# Nanobody replacements at the helical surface of a Marinobacter TPR protein

The target is a tetratricopeptide repeat (TPR) protein from Marinobacter, possibly a single domain of it. The binder is a 121-residue nanobody. All structures and binding effects are computational predictions, not measurements.

Target sequence: MVHRFRPSWLSGLLVLLWLTGCAGPSVTPEAHPKPEPDPVKAAELAEQGKAAWDSGEADQAIEDWTQAVRLNPADATTINNLALALADRHDYEAAADFLKQGIAESPGVPELHYNLAVISELYLLDLKTALSQYRAYEALSTEEDADVAGWIADLKRRLEE

Starting nanobody: QVQLVESGGGLVQAGGSLRLSCAASGFTFSVSPMHWYRQAPGKEREWVAAINNDSSTIHYADSVKGRFTISRDNAKNTVYLQMNSLKPEDTAVYYCNVLILDPSGGRKAYWGQGTQVTVSA

Modelled complex:
Amino acid sequence: MVHRFRPSWLSGLLVLLWLTGCAGPSVTPEAHPKPEPDPVKAAELAEQGKAAWDSGEADQAIEDWTQAVRLNPADATTINNLALALADRHDYEAAADFLKQGIAESPGVPELHYNLAVISELYLLDLKTALSQYRAYEALSTEEDADVAGWIADLKRRLEE
Amino acid sequence: QVQLVESGGGLVQAGGSLRLSCAASGFTFSVSPMHWYRQAPGKEREWVAAINNDSSTIHYADSVKGRFTISRDNAKNTVYLQMNSLKPEDTAVYYCNVLILDPSGGRKAYWGQGTQVTVSA
């Protein structure tokens, strides 16, 4: 069985979400200690995080991207990049938590569901979350994904559904 | 190169016990969930048990729950399957398995060659 982790930077969705102003207007009143939304600053931090990541400065990338997603929780692209960076340093629970937050803001972005499913299955062994998130990905995708269909069937057998 | 080597299989009477081992190398064992599968003659390969990296999450197929115990020793890069109260229907080749993320963003399944378990009535 082969599962694919879908880096958001490989998808045209990354570019389209970024370019179409999917820096969503999560206007959030200050709740302790939630920062005020700032999509311009968030975009700057997202670019800084990518530059740090490309330079091999993983800790800086994670710091910049964490701040970016707090200022724009609807930035699914930056959430995916942050989850990949956290997973690369084996921080799988934090990666899953950010993906769940991203899904709460952007439930229609297939890549968030796919990546949460992959991390849940491969690294958290949370098979129920993995199955539900692969199903969500399949429902949102415009094309059949035979690999994911096979993974769903396998998970159903392992969970005896 | 990823390598998984199962051992500990054999012939045992119904009601008996065996302990399987899987020695792993060529990947970061301590961060990878590990799995056991089995394949009986003429049947599809079926999943048996899984254990996450720190043993805090463990799953079993219903057919083995309460009889089999999966465990791991990260210092020895080894995963184990303790099989108690064995039944003739447990007769199969047992495989360990790991899924590893590859650079293309997918992952690849690796399997050992398997170890035969035969349970006589």

The site centers on a hydrophobic stretch of the target, L122 to L125, where a helix runs into a loop. Binder P33 lies against L122, Y123 and L125; binder A50, N52, T57 and H59 surround L125; and binder R107 forms a salt bridge with target E121. Numbering is sequential along each chain, not an antibody scheme. Replacements are always in the binder, and each trial starts from the running best.

## CDR3 and the target's N-terminal segment

Trial 1, D102E/G105Y, is predicted to bind better and becomes the running best. Both new CDR3 side chains only graze target F5. The pose shifts, however, so that binder Y37 hydrogen-bonds to target D154 and binder L99 reaches target E121. The gain may come from this repositioning.

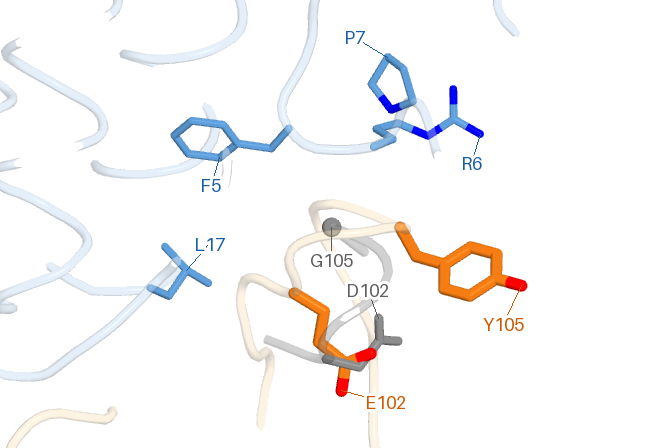
G105Y and D102E near target F5, R6 and P7, with old side chains gray, new ones orange and target residues blue. Here and below, any dashes link polar atoms that lie close in one sampled model; the text counts only contacts that most of the models share.

Trial 2, T28V/P33M/L101G/G106Q, is far less likely to bind, by the model, and yields no reliable pose. Binder T28 and G106 were peripheral, but P33 covered the hydrophobic stretch and L101 lay against target F5 and Y123. Glycine removes that leucine's nonpolar surface and loosens the loop, a plausible cause.

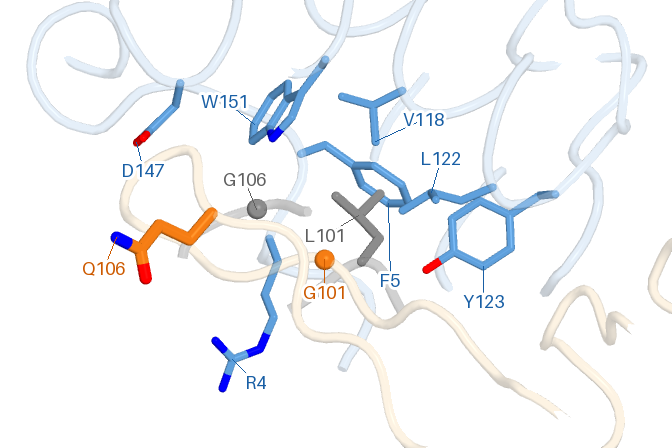
L101G and G106Q with target F5, L122 and Y123.

## CDR3 at target E121 and L122

Trial 3, L99F/P103H/S104L/R107Y, is predicted to bind far worse, with no dependable placement. Binder R107 had paired with target E121 and rested on L122 and W151. Tyrosine cannot supply that charge, and phenylalanine at 99 may crowd L122. Positions 103 and 104 had little contact to lose.

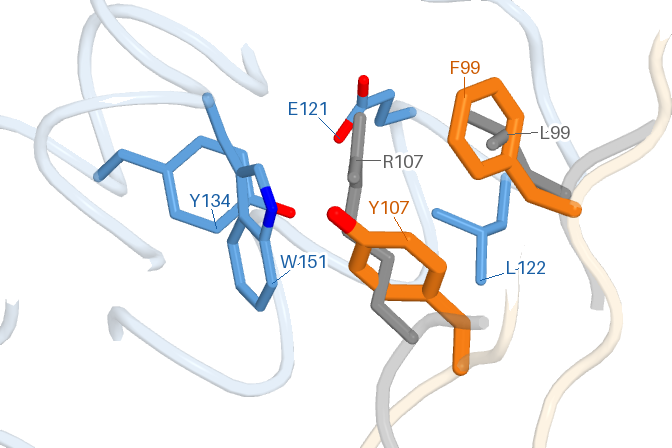
R107Y and L99F, laid onto the earlier pose, with target E121, L122 and W151.

With L99M/L101F/S104V/R107D, trial 4 is also far less likely to bind, by the model, and the complex is unresolved. Aspartate at 107 would face target E121 with a like charge, although the changes to both interface leucines may contribute.

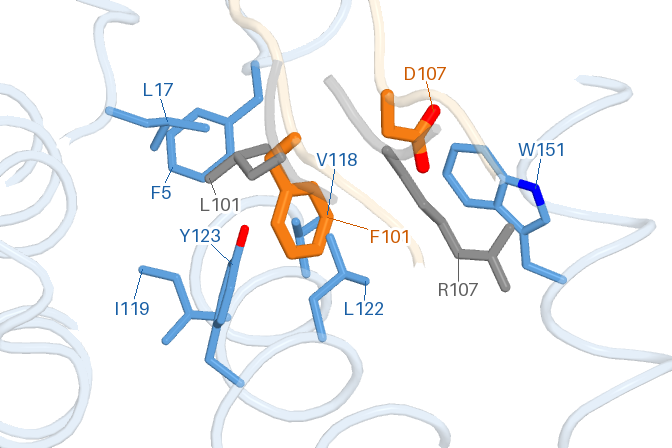
L101F and R107D, laid onto the earlier pose, with target L122, Y123 and W151.

## The CDR loops around target L122 to D126

Trial 5, V31F/T57R/L99M/G106E, is predicted to bind better, and all four replacements carry forward. Binder T57 only brushed target L125. Arginine reaches further, forming a salt bridge with E93, hydrogen-bonding to the L124 backbone and lying along L124 to D126. Binder F31 and M99 retain target H90 and L122, respectively, while E106 makes no stable contact. In the shifted pose, binder R107 gains a hydrogen bond to target Y134 and moves away from the like-charged R158, while binder Y37 loses its bond. R57 is the likeliest contributor, but it is not isolated.

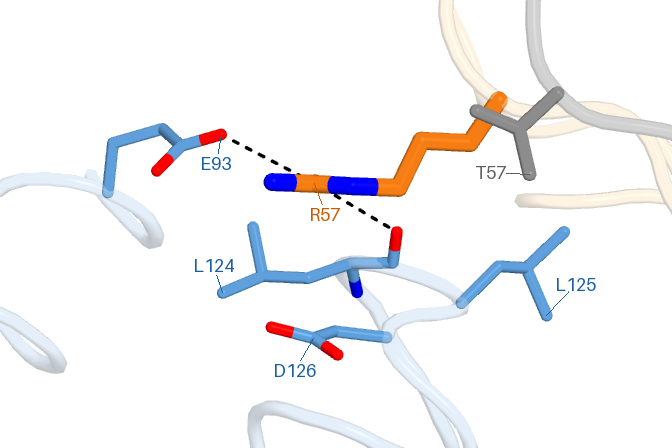
T57R with target E93, L124, L125 and D126.

For trial 6, L101M/P103F, predicted binding is far worse. Binder M101 keeps the contacts with target Y123 and adds V118, but F103 loses the proline's contact with target W18, and the pose shifts. Proline may also have held CDR3 in shape.

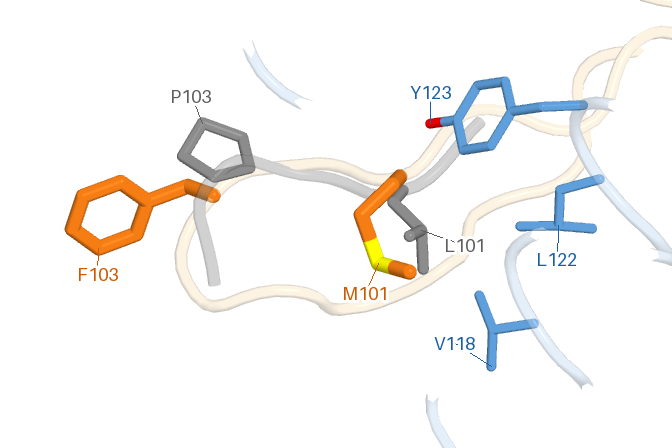
L101M and P103F with target V118, L122 and Y123, the old binder laid onto the new pose.

Trial 7, A50S/I51F, is far less likely to bind, by the model, and has no credible pose. Serine puts a hydroxyl where alanine met target L125. Binder I51 had minimal target contact, so a larger ring there may instead disturb the base of CDR2.

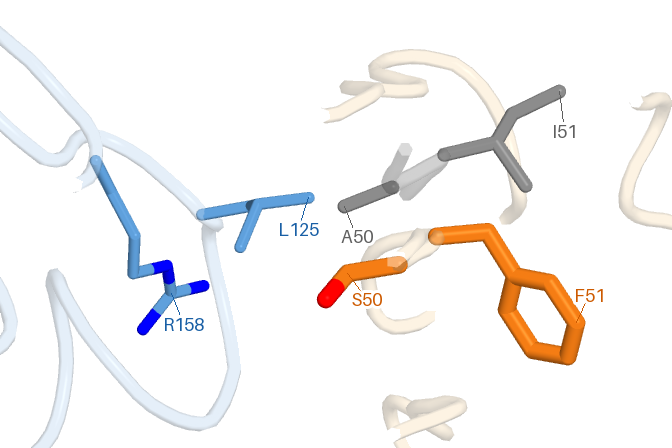
A50S and I51F with target L125 and R158.

P33L/M99W, in trial 8, is predicted to bind far worse. Both larger side chains keep their target partners, yet binder H59 loses its hydrogen bond to the L125 backbone and binder R57 leaves D126. Extra bulk at the center may hold CDR2 away from the target loop.

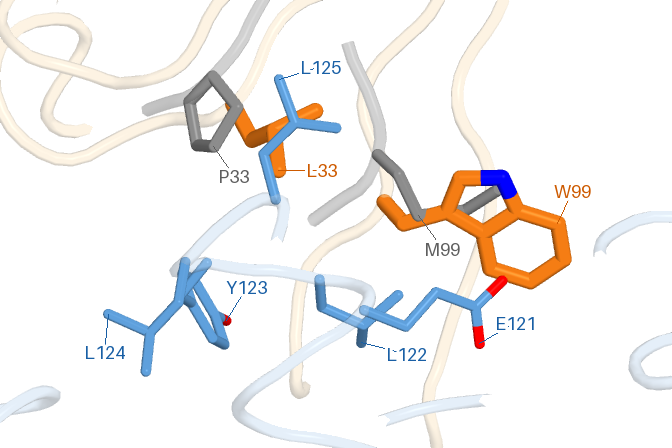
P33L and M99W with target E121 to L125.

## CDR2 at target E93 and the adjoining CDR contacts

Trial 9, R57K/P103V/Y105G, is predicted to bind far worse. Lysine keeps the charge but pairs with target D126, giving up E93 and the L124 backbone bond. Arginine's longer, branched tip seems better suited to those partners. CDR3 also loses its packing against target F5, L14 and W18, so the cause is not isolated.

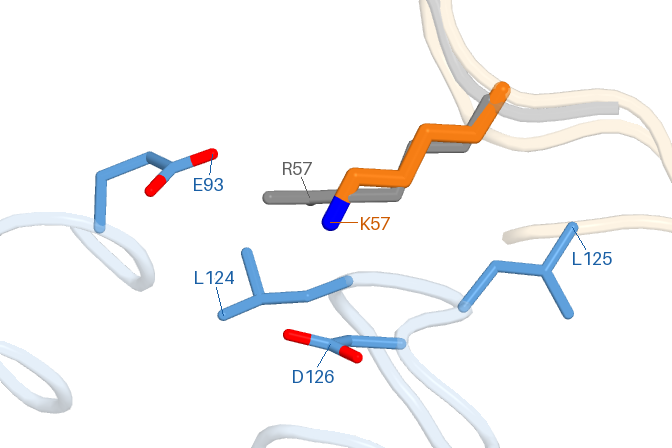
R57K with target E93, L124, L125 and D126.

Trial 10, F31I/N52R/Y105G, is more likely to bind, by the model, and becomes the running best. Binder N52 touched only target L125. R52 adds L124 and takes over the E93 salt bridge from binder R57, which keeps its backbone hydrogen bond. Sharing the work between two arginines may explain the gain. Binder I31 still meets target H90, and G105 has no lasting contact, so the tyrosine is dispensable here.

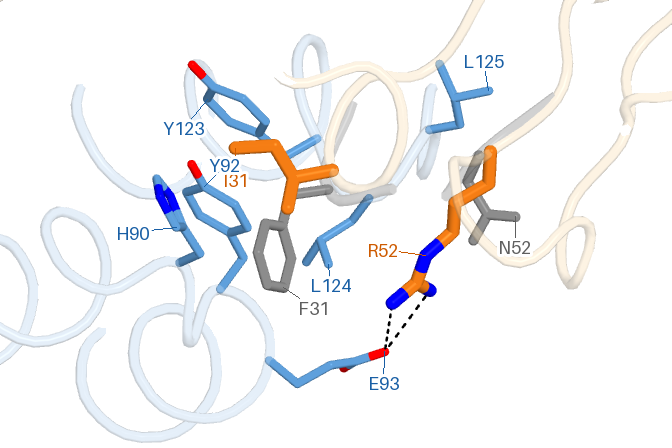
N52R and F31I with target H90, E93, L124 and L125.

In trial 11, I31S/N53R/L101N, the design is predicted to bind far worse and finds no reliable pose. Small polar side chains replace those that covered target H90, L122 and Y123, probably a poor match for the nonpolar surface. Binder N53 had only skimmed Y123.

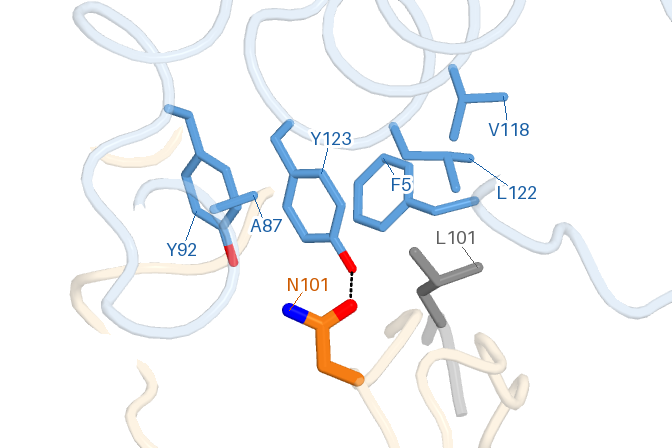
L101N with target V118, L122 and Y123.

Trial 12, I31V/A50T/H59L/R107I, is far less likely to bind, by the model. Binder V31, T50 and L59 keep their packing partners, but L59 cannot make histidine's hydrogen bond to the target L125 backbone. Binder I107 loses E121, Y134 and W151, and contacts target H3 and R4 instead. The pose shifts, taking binder P33 off L122 and L125. New backbone bonds to the target's N-terminal segment apparently do not compensate.

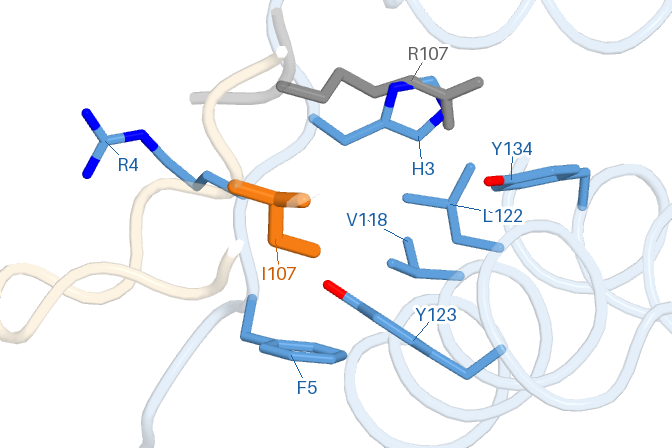
R107I with target H3, R4, L122 and Y134.

Predicted binding is far worse for trial 13, P33F/A50S/I51P/R52M. Methionine cannot pair with target E93, binder F33 loses Y123, and binder S50 and H59 both leave L125 as the pose moves. Proline at 51 may also distort the strand leading into CDR2.

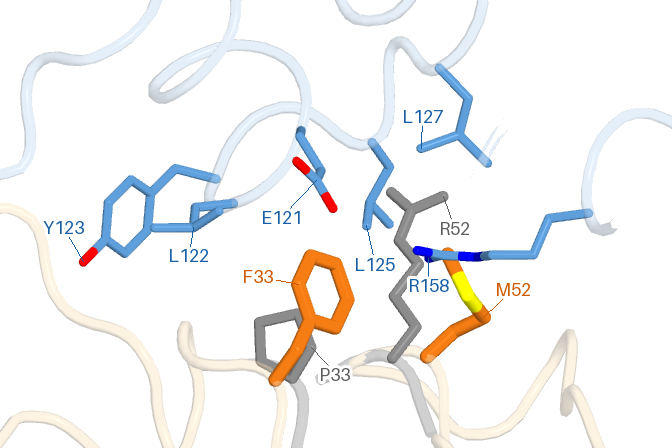
P33F and R52M with target L122, Y123 and L125, the old binder laid onto the new pose.

Trial 14, I51K/R52L/L101N, is predicted to bind far worse, without a trustworthy pose. It removes the charge facing target E93, introduces one at the probably inward-facing position 51, and again offers asparagine to target L122 and Y123. Any of these could be responsible.

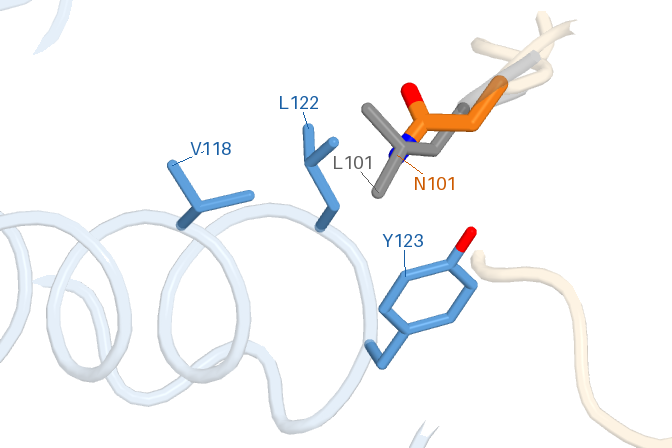
L101N, laid onto the earlier pose, with target V118, L122 and Y123.

Trial 15, I31F/R52S, is predicted to bind about as well as the running best, which stays in place. Binder F31 keeps target H90, and S52 touches only L125, but binder R57 resumes the E93 salt bridge. Either arginine can apparently serve that glutamate, which weakens the case that R52 alone produced the gain in trial 10.

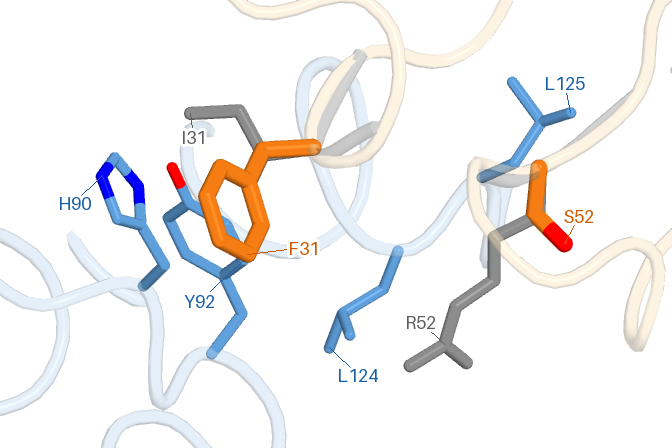
R52S and I31F with target H90, L124 and L125, the old binder laid onto the new pose.

## Charged contacts on either side of the hydrophobic stretch

I51Y/R107D makes trial 16 far less likely to bind, by the model, and leaves no convincing pose. Aspartate would repel target E121 and is probably too short to reach Y134 and W151. A bulky ring at 51, as in trial 7, is a second possible cause.

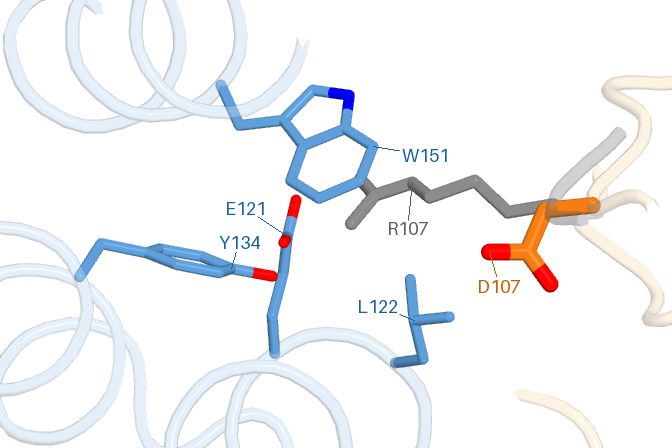
R107D, laid onto the earlier pose, with target E121, Y134 and W151.

Trial 17, P33V/R52N/R57K, is predicted to bind worse. Binder V33 keeps proline's packing and adds a backbone hydrogen bond to target L122. With both CDR2 arginines gone, however, the E93 salt bridge and L124 backbone bond disappear. The shifted pose also costs binder H59 and R107 their hydrogen bonds to target L125 and Y134, losses that probably outweigh the new contacts.

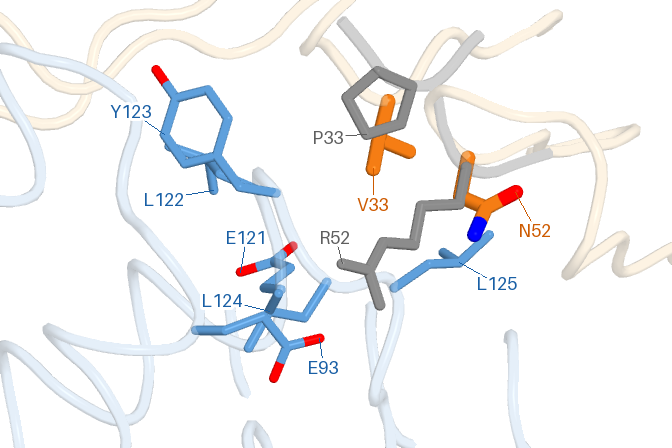
P33V and R52N with target E93 and E121 to L125.

## The interface as a whole

The best design overall comes from trial 10 and carries V31I/N52R/T57R/L99M/D102E/G106E relative to the start. It is predicted to bind far better than the starting nanobody, with a confidently modelled interface.

Final nanobody: QVQLVESGGGLVQAGGSLRLSCAASGFTFSISPMHWYRQAPGKEREWVAAIRNDSSRIHYADSVKGRFTISRDNAKNTVYLQMNSLKPEDTAVYYCNVMILEPSGERKAYWGQGTQVTVSA

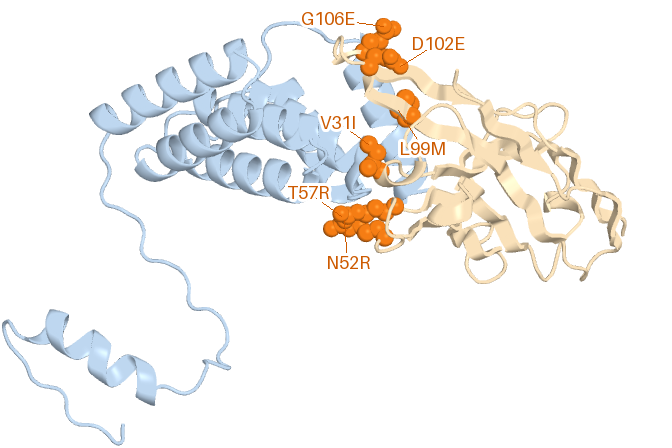
The final complex, with the target pale blue, the binder pale orange and side chains that differ from the start as orange spheres.

The predictions favor close nonpolar packing on target L122, Y123 and L125, supplied by binder P33, A50, L101 and leucine or methionine at 99. Position 31 accepts several hydrophobic side chains against target H90, and framework W47 rests on target R158.

Around this core, the predictions favor binder R107 for target E121, Y134 and W151, arginine at 52 or 57 for target E93, and hydrogen bonds from binder R57 and H59 to the backbone of target L124 and L125.

They disfavor replacing R107 or I51, leaving CDR2 without an arginine, adding bulk at 33, placing aromatic rings at 99, and putting polar residues at 50 or 101. Because every trial combines replacements, these preferences are inferred from patterns across variants.